Nanobody variants against a KTSC domain-containing protein

Our target is a KTSC domain-containing protein from Terriglobus.

Target sequence: MTGSIRAMRYDEVGQVLTVDFRDWAGTTRYFEVPPAEWAALSAVFQKAAYLQQVLHPRHRSEHLQAA

Starting nanobody, numbered sequentially along the chain: ELQLVESGGGLVQAGGSLTVSCAASGDTSRIESMGWSRQAPGKERELVAEIKRSGIINYADTVKGRFTISRDNAKNTLYLQMNSLKPEDTAMYYCAAQPVLSPTEFHIHWGQGTQVTVSG

The two are predicted to dock like this:
């Protein structure tokens, strides 16, 4: 896991999760994320691990490199 | 604005103990949780411990039984007591704070870090 999570924003209507990473590691958007998965991510202690190991493999995503 | 300043890092022998501190200032009334992360050279940042406003405490498996997180609410200061230190505990230790969130947002404020070096 490169960088630490700096921020996350969940669009409940669009079911899109946006994750900003520290250390110029950019931003990833995850699509078709149900509210229950956002709630699970919000509740876990090791959020970066949960994101990488559970959420990332189950969703289409787009990654934007820091400029 | 919330500001976090770590202190107390240094050089310590393997098997020794050290306490690092984090002084929080600014908008401290709306913090949901505080914690410590660490980053060793060439490795990813690892969440080590957190304490929530509710009093719930979580530790990474790698430090359970050796590290203790605590908070002095009167001083807005977070502590990490590290016992039985090992060379692999060598890292920059960062204080982190999660402000009270809207239901759809998460944000972490990070301090600048304090270096802990454990010599064998």
């Amino acid at each position: 896991m490169t960088g630490s999570i700096r921020a996350m924003r969940y669009d409940e209507v669009g079911q899109v999760l946006t994750v900003d990473f520290r250390d110029w590691a950019g931003t990833t958007r995850y699509f078709e994320v149900p509210p229950a998965e956002w709630a699970a991510l919000s509740a876990v202690f090791q959020k970066a691990a949960y994101l990488q190991q559970v959420l990332h493999p189950r969703h289409r995503s787009e990654h934007l490199q820091a400029a | 604005e919330l500001q976090l300043v770590e202190s107390g890092g240094g050089l310590v022998q393997a098997g020794g103990s050290l306490t690092v501190s984090c002084a929080a200032s600014g908008d401290t009334s709306r913090i949901e949780s505080m914690g410590w992360s660490r980053q060793a050279p060439g490795k990813e940042r690892e969440l080590v411990a957190e304490i929530k406003r509710s009093g719930i405490i979580n530790y990474a498996d790698t430090v359970k039984g050796r590290f203790t997180i605590s908070r002095d609410n009167a001083k807005n200061t977070l502590y990490l007591q590290m016992n039985s230190l090992k060379p692999e505990d060598t890292a920059m230790y960062y204080c982190a704070a999660q402000p009270v969130l809207s239901p759809t947002e998460f944000h972490i404020h990070w301090g600048q870090g304090t270096q802990v070096t454990v010599s064998g």

Every structure here is predicted, and every effect comes from scoring the modelled interface rather than from a measurement.

We begin with p.Ile56Thr, in the nanobody's CDR2 loop, and it ranks far lower than the starting design. Ile56 has no consistent contact with the target, yet with the smaller, more polar threonine the complex can no longer be modelled with confidence. The contacts do not explain this result. We keep the starting design.

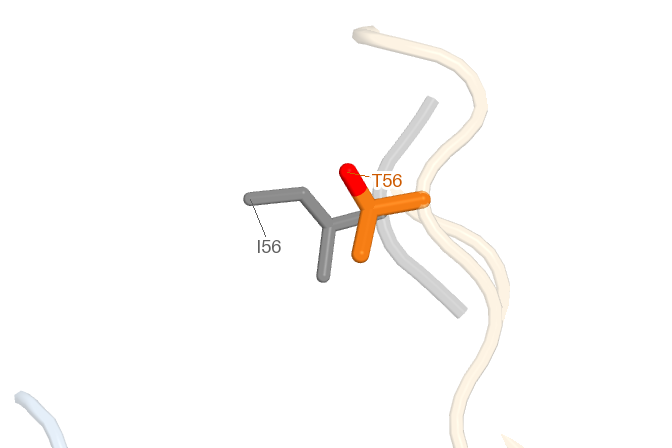
The p.Ile56Thr site, with the old side chain in gray and the new one in orange; target residues are blue in the close-ups, but none is near enough to be drawn here. Each close-up shows one of several predicted models, with close polar atoms joined by dashes; the discussion ignores those that don't recur across predictions.

In round two, p.Phe106Ile in CDR3 gives a much higher predicted affinity. The phenylalanine lies against the target's Ile5, Met8 and Lys47, and its backbone forms a hydrogen bond with that of Met8. Isoleucine keeps both interactions with Met8, but its other partners on the target are Trp38 and Ser42. A compact, branched hydrophobic side chain probably fits between the target's strand and helix more comfortably than a broad ring does. This becomes the best design so far.

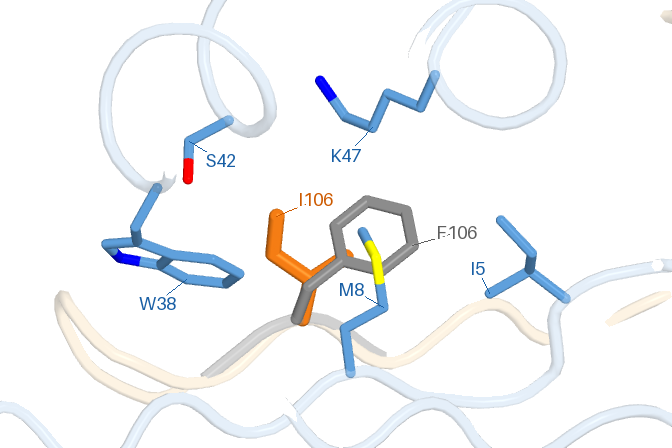
The p.Phe106Ile mutation among target residues Ile5, Met8, Trp38, Ser42 and Lys47.

Round three changes the residues on either side, with p.Glu105Pro and p.His107Ala, and the pair is far inferior by the score. Beforehand, the binder's Glu105 rests on target Arg9 and its His107 on target Ala7; afterwards there is no reliable placement to inspect. This stretch of CDR3 pairs with a target strand, backbone to backbone, and proline, which is rigid and lacks an amide hydrogen, may distort it. We cannot separate that from the loss of the histidine, and both mutations are dropped.

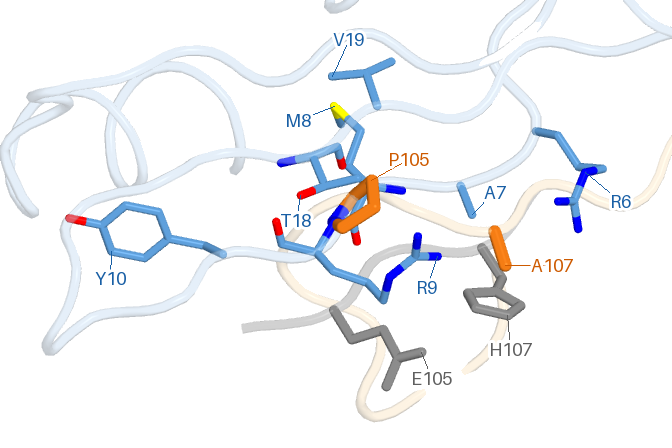
The p.Glu105Pro and p.His107Ala variant laid onto the earlier design's pose, beside target residues Arg6 through Tyr10, Thr18 and Val19.

Next come p.Asn58Ile in CDR2 and p.His107Leu in CDR3, which together rank lower than the best design so far. Binder position 58 touches the target's Phe45 whether it holds asparagine or isoleucine. At 107, the leucine leans on target Arg6, whereas the histidine meets Ala7. Making these two positions more hydrophobic brings no net benefit, although we cannot tell which one carries the cost. Neither mutation is kept.

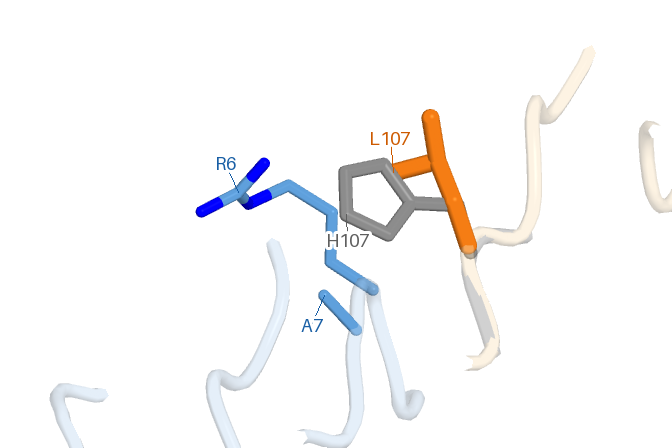
The p.His107Leu mutation next to target Arg6 and Ala7.

Round five combines p.Asn58Tyr with p.Ile106Ser, and predicted affinity is far lower. The binder's Asn58 sits against target Phe45, and its Ile106 against target Met8, Trp38 and Ser42, but the variant's position on the target is too uncertain for a comparison. A small, polar serine would plausibly leave that largely hydrophobic site underfilled. The bulkier tyrosine could also contribute, and we leave both behind.

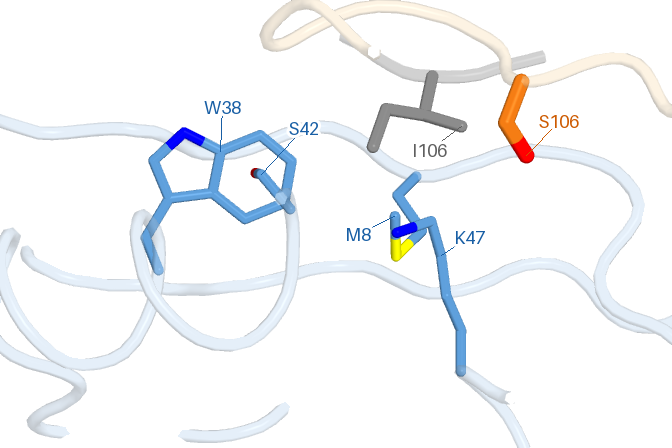
The p.Ile106Ser mutation with target Met8, Trp38, Ser42 and Lys47.

In round six, the design with p.His107Glu and p.Ile108Gln ranks higher. Where the binder's His107 rests on target Ala7, Glu107 only grazes Arg6 and Ala7. Gln108 keeps the isoleucine's backbone pairing with target Arg6 and gives up its packing against Ile5. It also adds hydrogen bonds to the target, one from its own backbone to Arg22 and another to the backbone of Phe45.

The whole nanobody shifts as well. Its framework Arg45 trades a hydrogen bond with target Ser4 for one from its backbone to target Gln46, and moves away from the like charge of target Arg22. The binder's Leu47 now packs against that Gln46 instead of hydrogen bonding to it, and its Ala96 reaches target Phe45. Less charge repulsion and the new polar contacts may account for the gain, but the credit belongs to the pair, and we carry both forward.

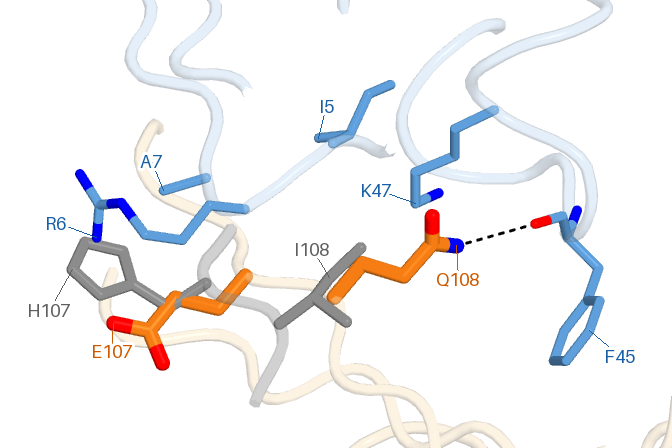
The p.His107Glu and p.Ile108Gln mutations with target Ile5, Arg6, Ala7, Phe45 and Lys47.

Round seven brings p.Gln98His, near the start of CDR3, and the result is superior by the score. Glutamine contacts the target's Phe45, while histidine contacts both Phe45 and Lys47. Its flat ring may offer a better surface to the aromatic ring and the long lysine chain. Meanwhile, the binder's Gln108 settles against target Ile5 and loses its hydrogen bond to the Phe45 backbone. His98 joins the best design so far.

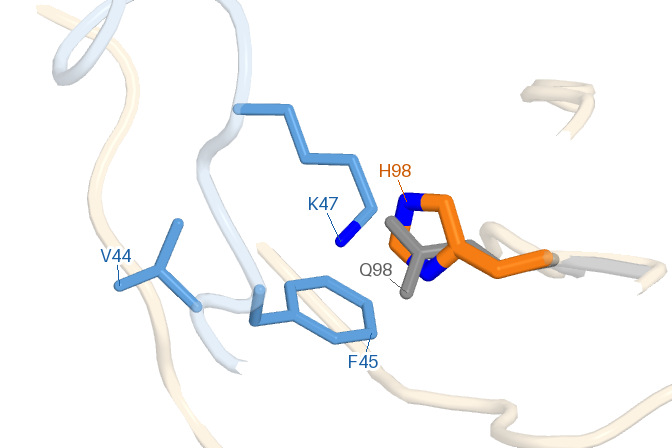
The p.Gln98His mutation beside target Val44, Phe45 and Lys47.

With p.Glu107Tyr in round eight, predicted affinity is lower. The tyrosine lies against target Arg6 and Ala7, which the glutamate merely brushes, while elsewhere the binder's Leu47 loses its contact with target Gln46. One reading is that a negative charge near the target's arginine is worth more than extra packing, since electrostatic attraction does not require close contact. Glu107 stays.

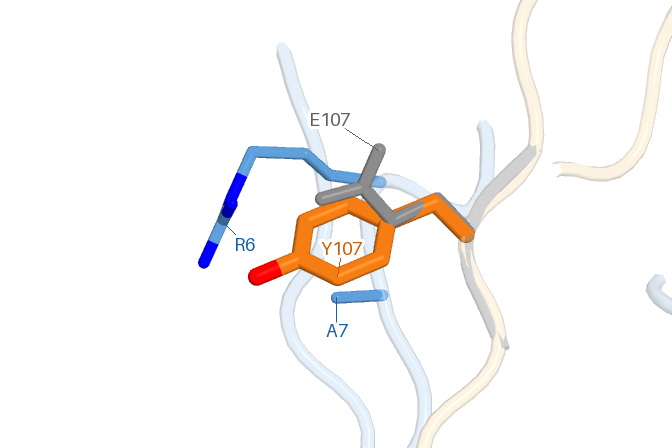
The p.Glu107Tyr mutation alongside target Arg6 and Ala7.

Round nine, p.Glu105Trp, ranks far lower than the best design so far. Both side chains rest against the target's Arg9, so the contacts alone do not account for the drop. Chemistry offers a possibility: glutamate complements the positive charge of arginine, and a large neutral ring may be a poor substitute. We retain Glu105.

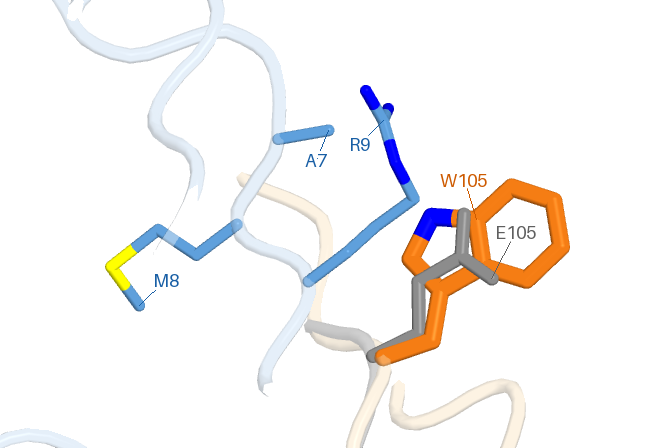
The p.Glu105Trp mutation with target Ala7, Met8 and Arg9.

In round ten we have p.Lys52Val in CDR2 and p.Pro103Val in CDR3, a combination that is far inferior by the score. The binder's Lys52 makes only glancing contact with target Ala43, and the backbone of its Pro103 forms a hydrogen bond with target Trp38. With the two valines, no dependable arrangement of the complex emerges. Proline may hold CDR3 in a useful shape, or the lysine may matter more than its light contact suggests. Both original residues remain.

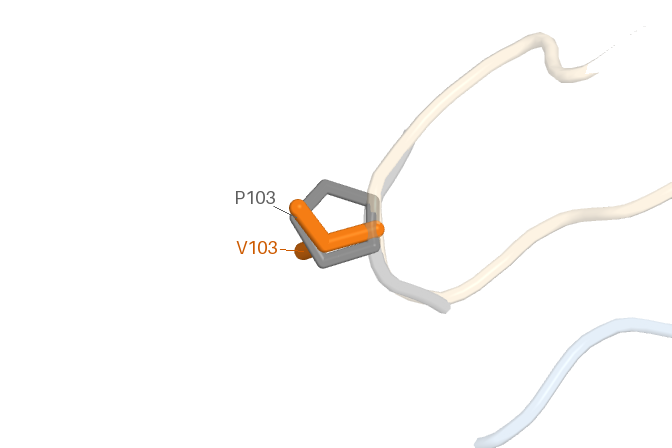
The p.Pro103Val site, with no target residue near enough to be drawn.

Round eleven pairs p.Thr104Tyr with p.Ile106Phe, and the design ranks lower. Like the threonine, Tyr104 pairs with the backbone of target Tyr10 and lies against Tyr10 and Glu12, and it adds a hydrogen bond to Glu12. The binder's Phe106 keeps the backbone bond to target Met8 and the contacts with Trp38 and Ser42, but no longer packs against Met8. Given round two, the phenylalanine is the likelier cause, although this round does not isolate it. The pair is set aside.

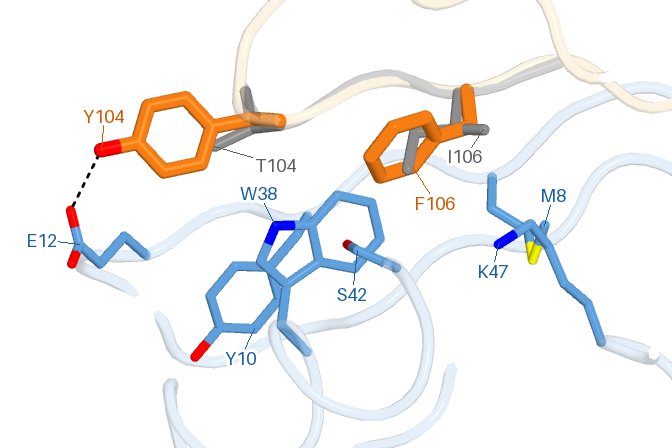
The p.Thr104Tyr and p.Ile106Phe mutations with target Met8, Tyr10, Glu12, Trp38, Ser42 and Lys47.

For p.Gln108Phe, in round twelve, predicted affinity is much lower. The backbone hydrogen bonds to target Arg6 and Arg22 survive, and the ring extends the packing from the target's Ile5 to its Arg6, Met8 and Lys47. But look at what happens elsewhere: the binder's Arg45, Ala96 and His98 lose their interactions with target Gln46, Phe45 and Lys47, respectively. The ring seems to make room for itself at the expense of the neighbouring patch. We continue with Gln108.

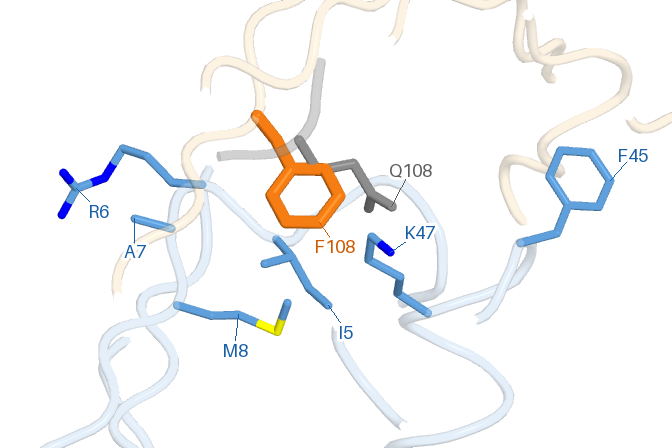
The p.Gln108Phe mutation among target Ile5, Arg6, Ala7, Met8, Phe45 and Lys47.

Round thirteen takes us to CDR1 with p.Gly35Arg, which ranks far lower. The binder's Gly35 is just within reach of target Phe45, and with arginine there, the prediction does not settle on a trustworthy complex. Glycine has no side chain, so it may be leaving space that this target loop needs. The mutation is not kept.

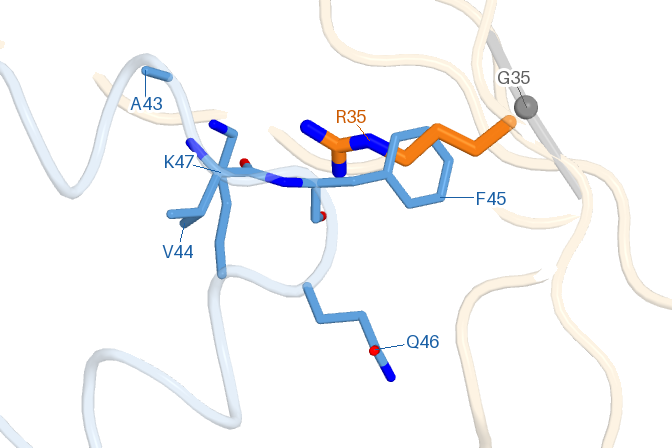
The p.Gly35Arg variant laid onto the earlier design's pose, with target residues Ala43 through Lys47.

In round fourteen, p.Ile106Tyr is far inferior by the score. Tyrosine preserves the backbone bond with target Met8 and still meets Trp38 and Ser42, but it loses the isoleucine's packing against Met8, just as phenylalanine does in round eleven. This supports the idea that the site suits a medium-sized aliphatic group better than an aromatic ring. Ile106 stays in place.

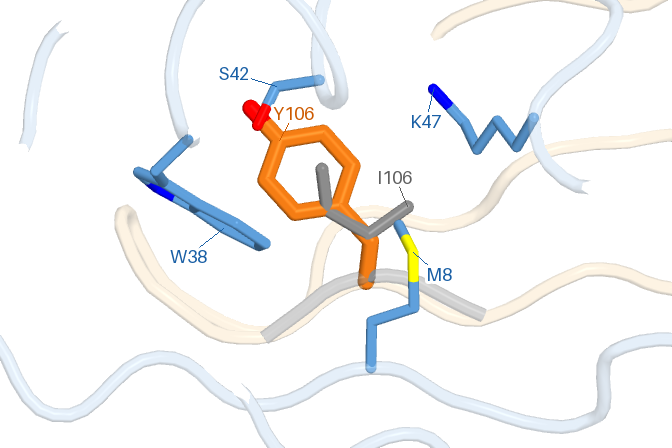
The p.Ile106Tyr mutation beside target Met8, Trp38, Ser42 and Lys47.

Round fifteen combines p.Thr104Tyr with p.Gln108Glu, and predicted affinity is higher. The binder's Tyr104 again keeps the threonine's contacts with target Tyr10 and Glu12 and adds a hydrogen bond to Glu12. Glu108 does what the glutamine does, touching target Ile5 and bonding through its backbone to Arg6 and Arg22, but it brings a negative charge near those arginines. The added bond, the charge or both could be responsible. Both mutations enter the best design so far.

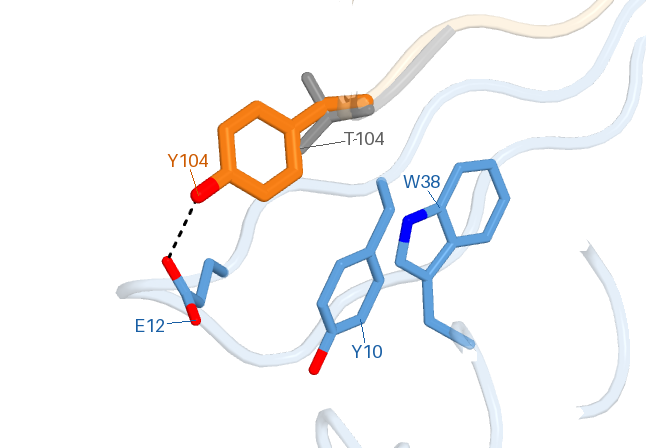
The p.Thr104Tyr mutation with target Tyr10, Glu12 and Trp38.

Round sixteen applies p.Gly35Arg to this updated design, and it ranks far lower. Where glycine scarcely reaches target Phe45, the arginine forms a hydrogen bond to that residue's backbone. The nanobody shifts, however: its Ala96 and His98 both come away from Phe45, and its Arg45 loses the backbone bond to target Gln46. The long side chain appears to displace more than its new bond can repay, so we keep glycine.

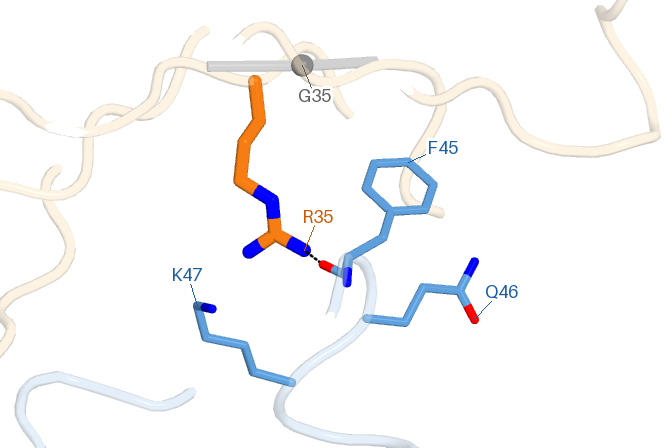
The p.Gly35Arg mutation next to target Phe45, Gln46 and Lys47.

The best design overall is therefore the one from round fifteen. It ranks far higher than the start, its interface is predicted with confidence, and its net changes are p.Gln98His, p.Thr104Tyr, p.Phe106Ile, p.His107Glu and p.Ile108Glu.

Final nanobody sequence: ELQLVESGGGLVQAGGSLTVSCAASGDTSRIESMGWSRQAPGKERELVAEIKRSGIINYADTVKGRFTISRDNAKNTLYLQMNSLKPEDTAMYYCAAHPVLSPYEIEEHWGQGTQVTVSG

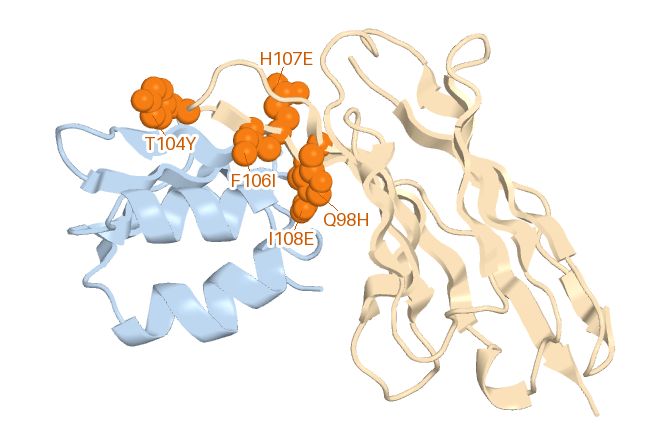
The whole final complex, with the target in pale blue, the binder in pale orange and the side chains that differ from the start as orange spheres.

So what does this target want from a binder? The predictions favor a CDR3 that runs along the target's strand, with binder positions 104, 106 and 108 pairing backbone to backbone with target Tyr10, Met8 and Arg6. At 106 they prefer a compact hydrophobic isoleucine, fitted against target Met8, Trp38 and Ser42. They favor glutamate over the aromatic residues tried at 105 and 107, near the target's Arg9 and Arg6. Tyrosine at 104 and glutamate at 108 are favored as a pair.

The other anchor is the target's Phe45, surrounded by the binder's Leu47, Glu50, Ala96 and His98. Here the predictions favor the histidine ring at 98, which also reaches target Lys47, and the space left by glycine at 35. They argue against arginine at 35, aromatic rings at 106, phenylalanine at 108 and threonine at 56. Proline at 105, serine at 106 and valines at 52 and 103 also fare poorly, though only in paired mutations. Above all, they favor side chains that let the strand pairing and the Phe45 patch hold at the same time.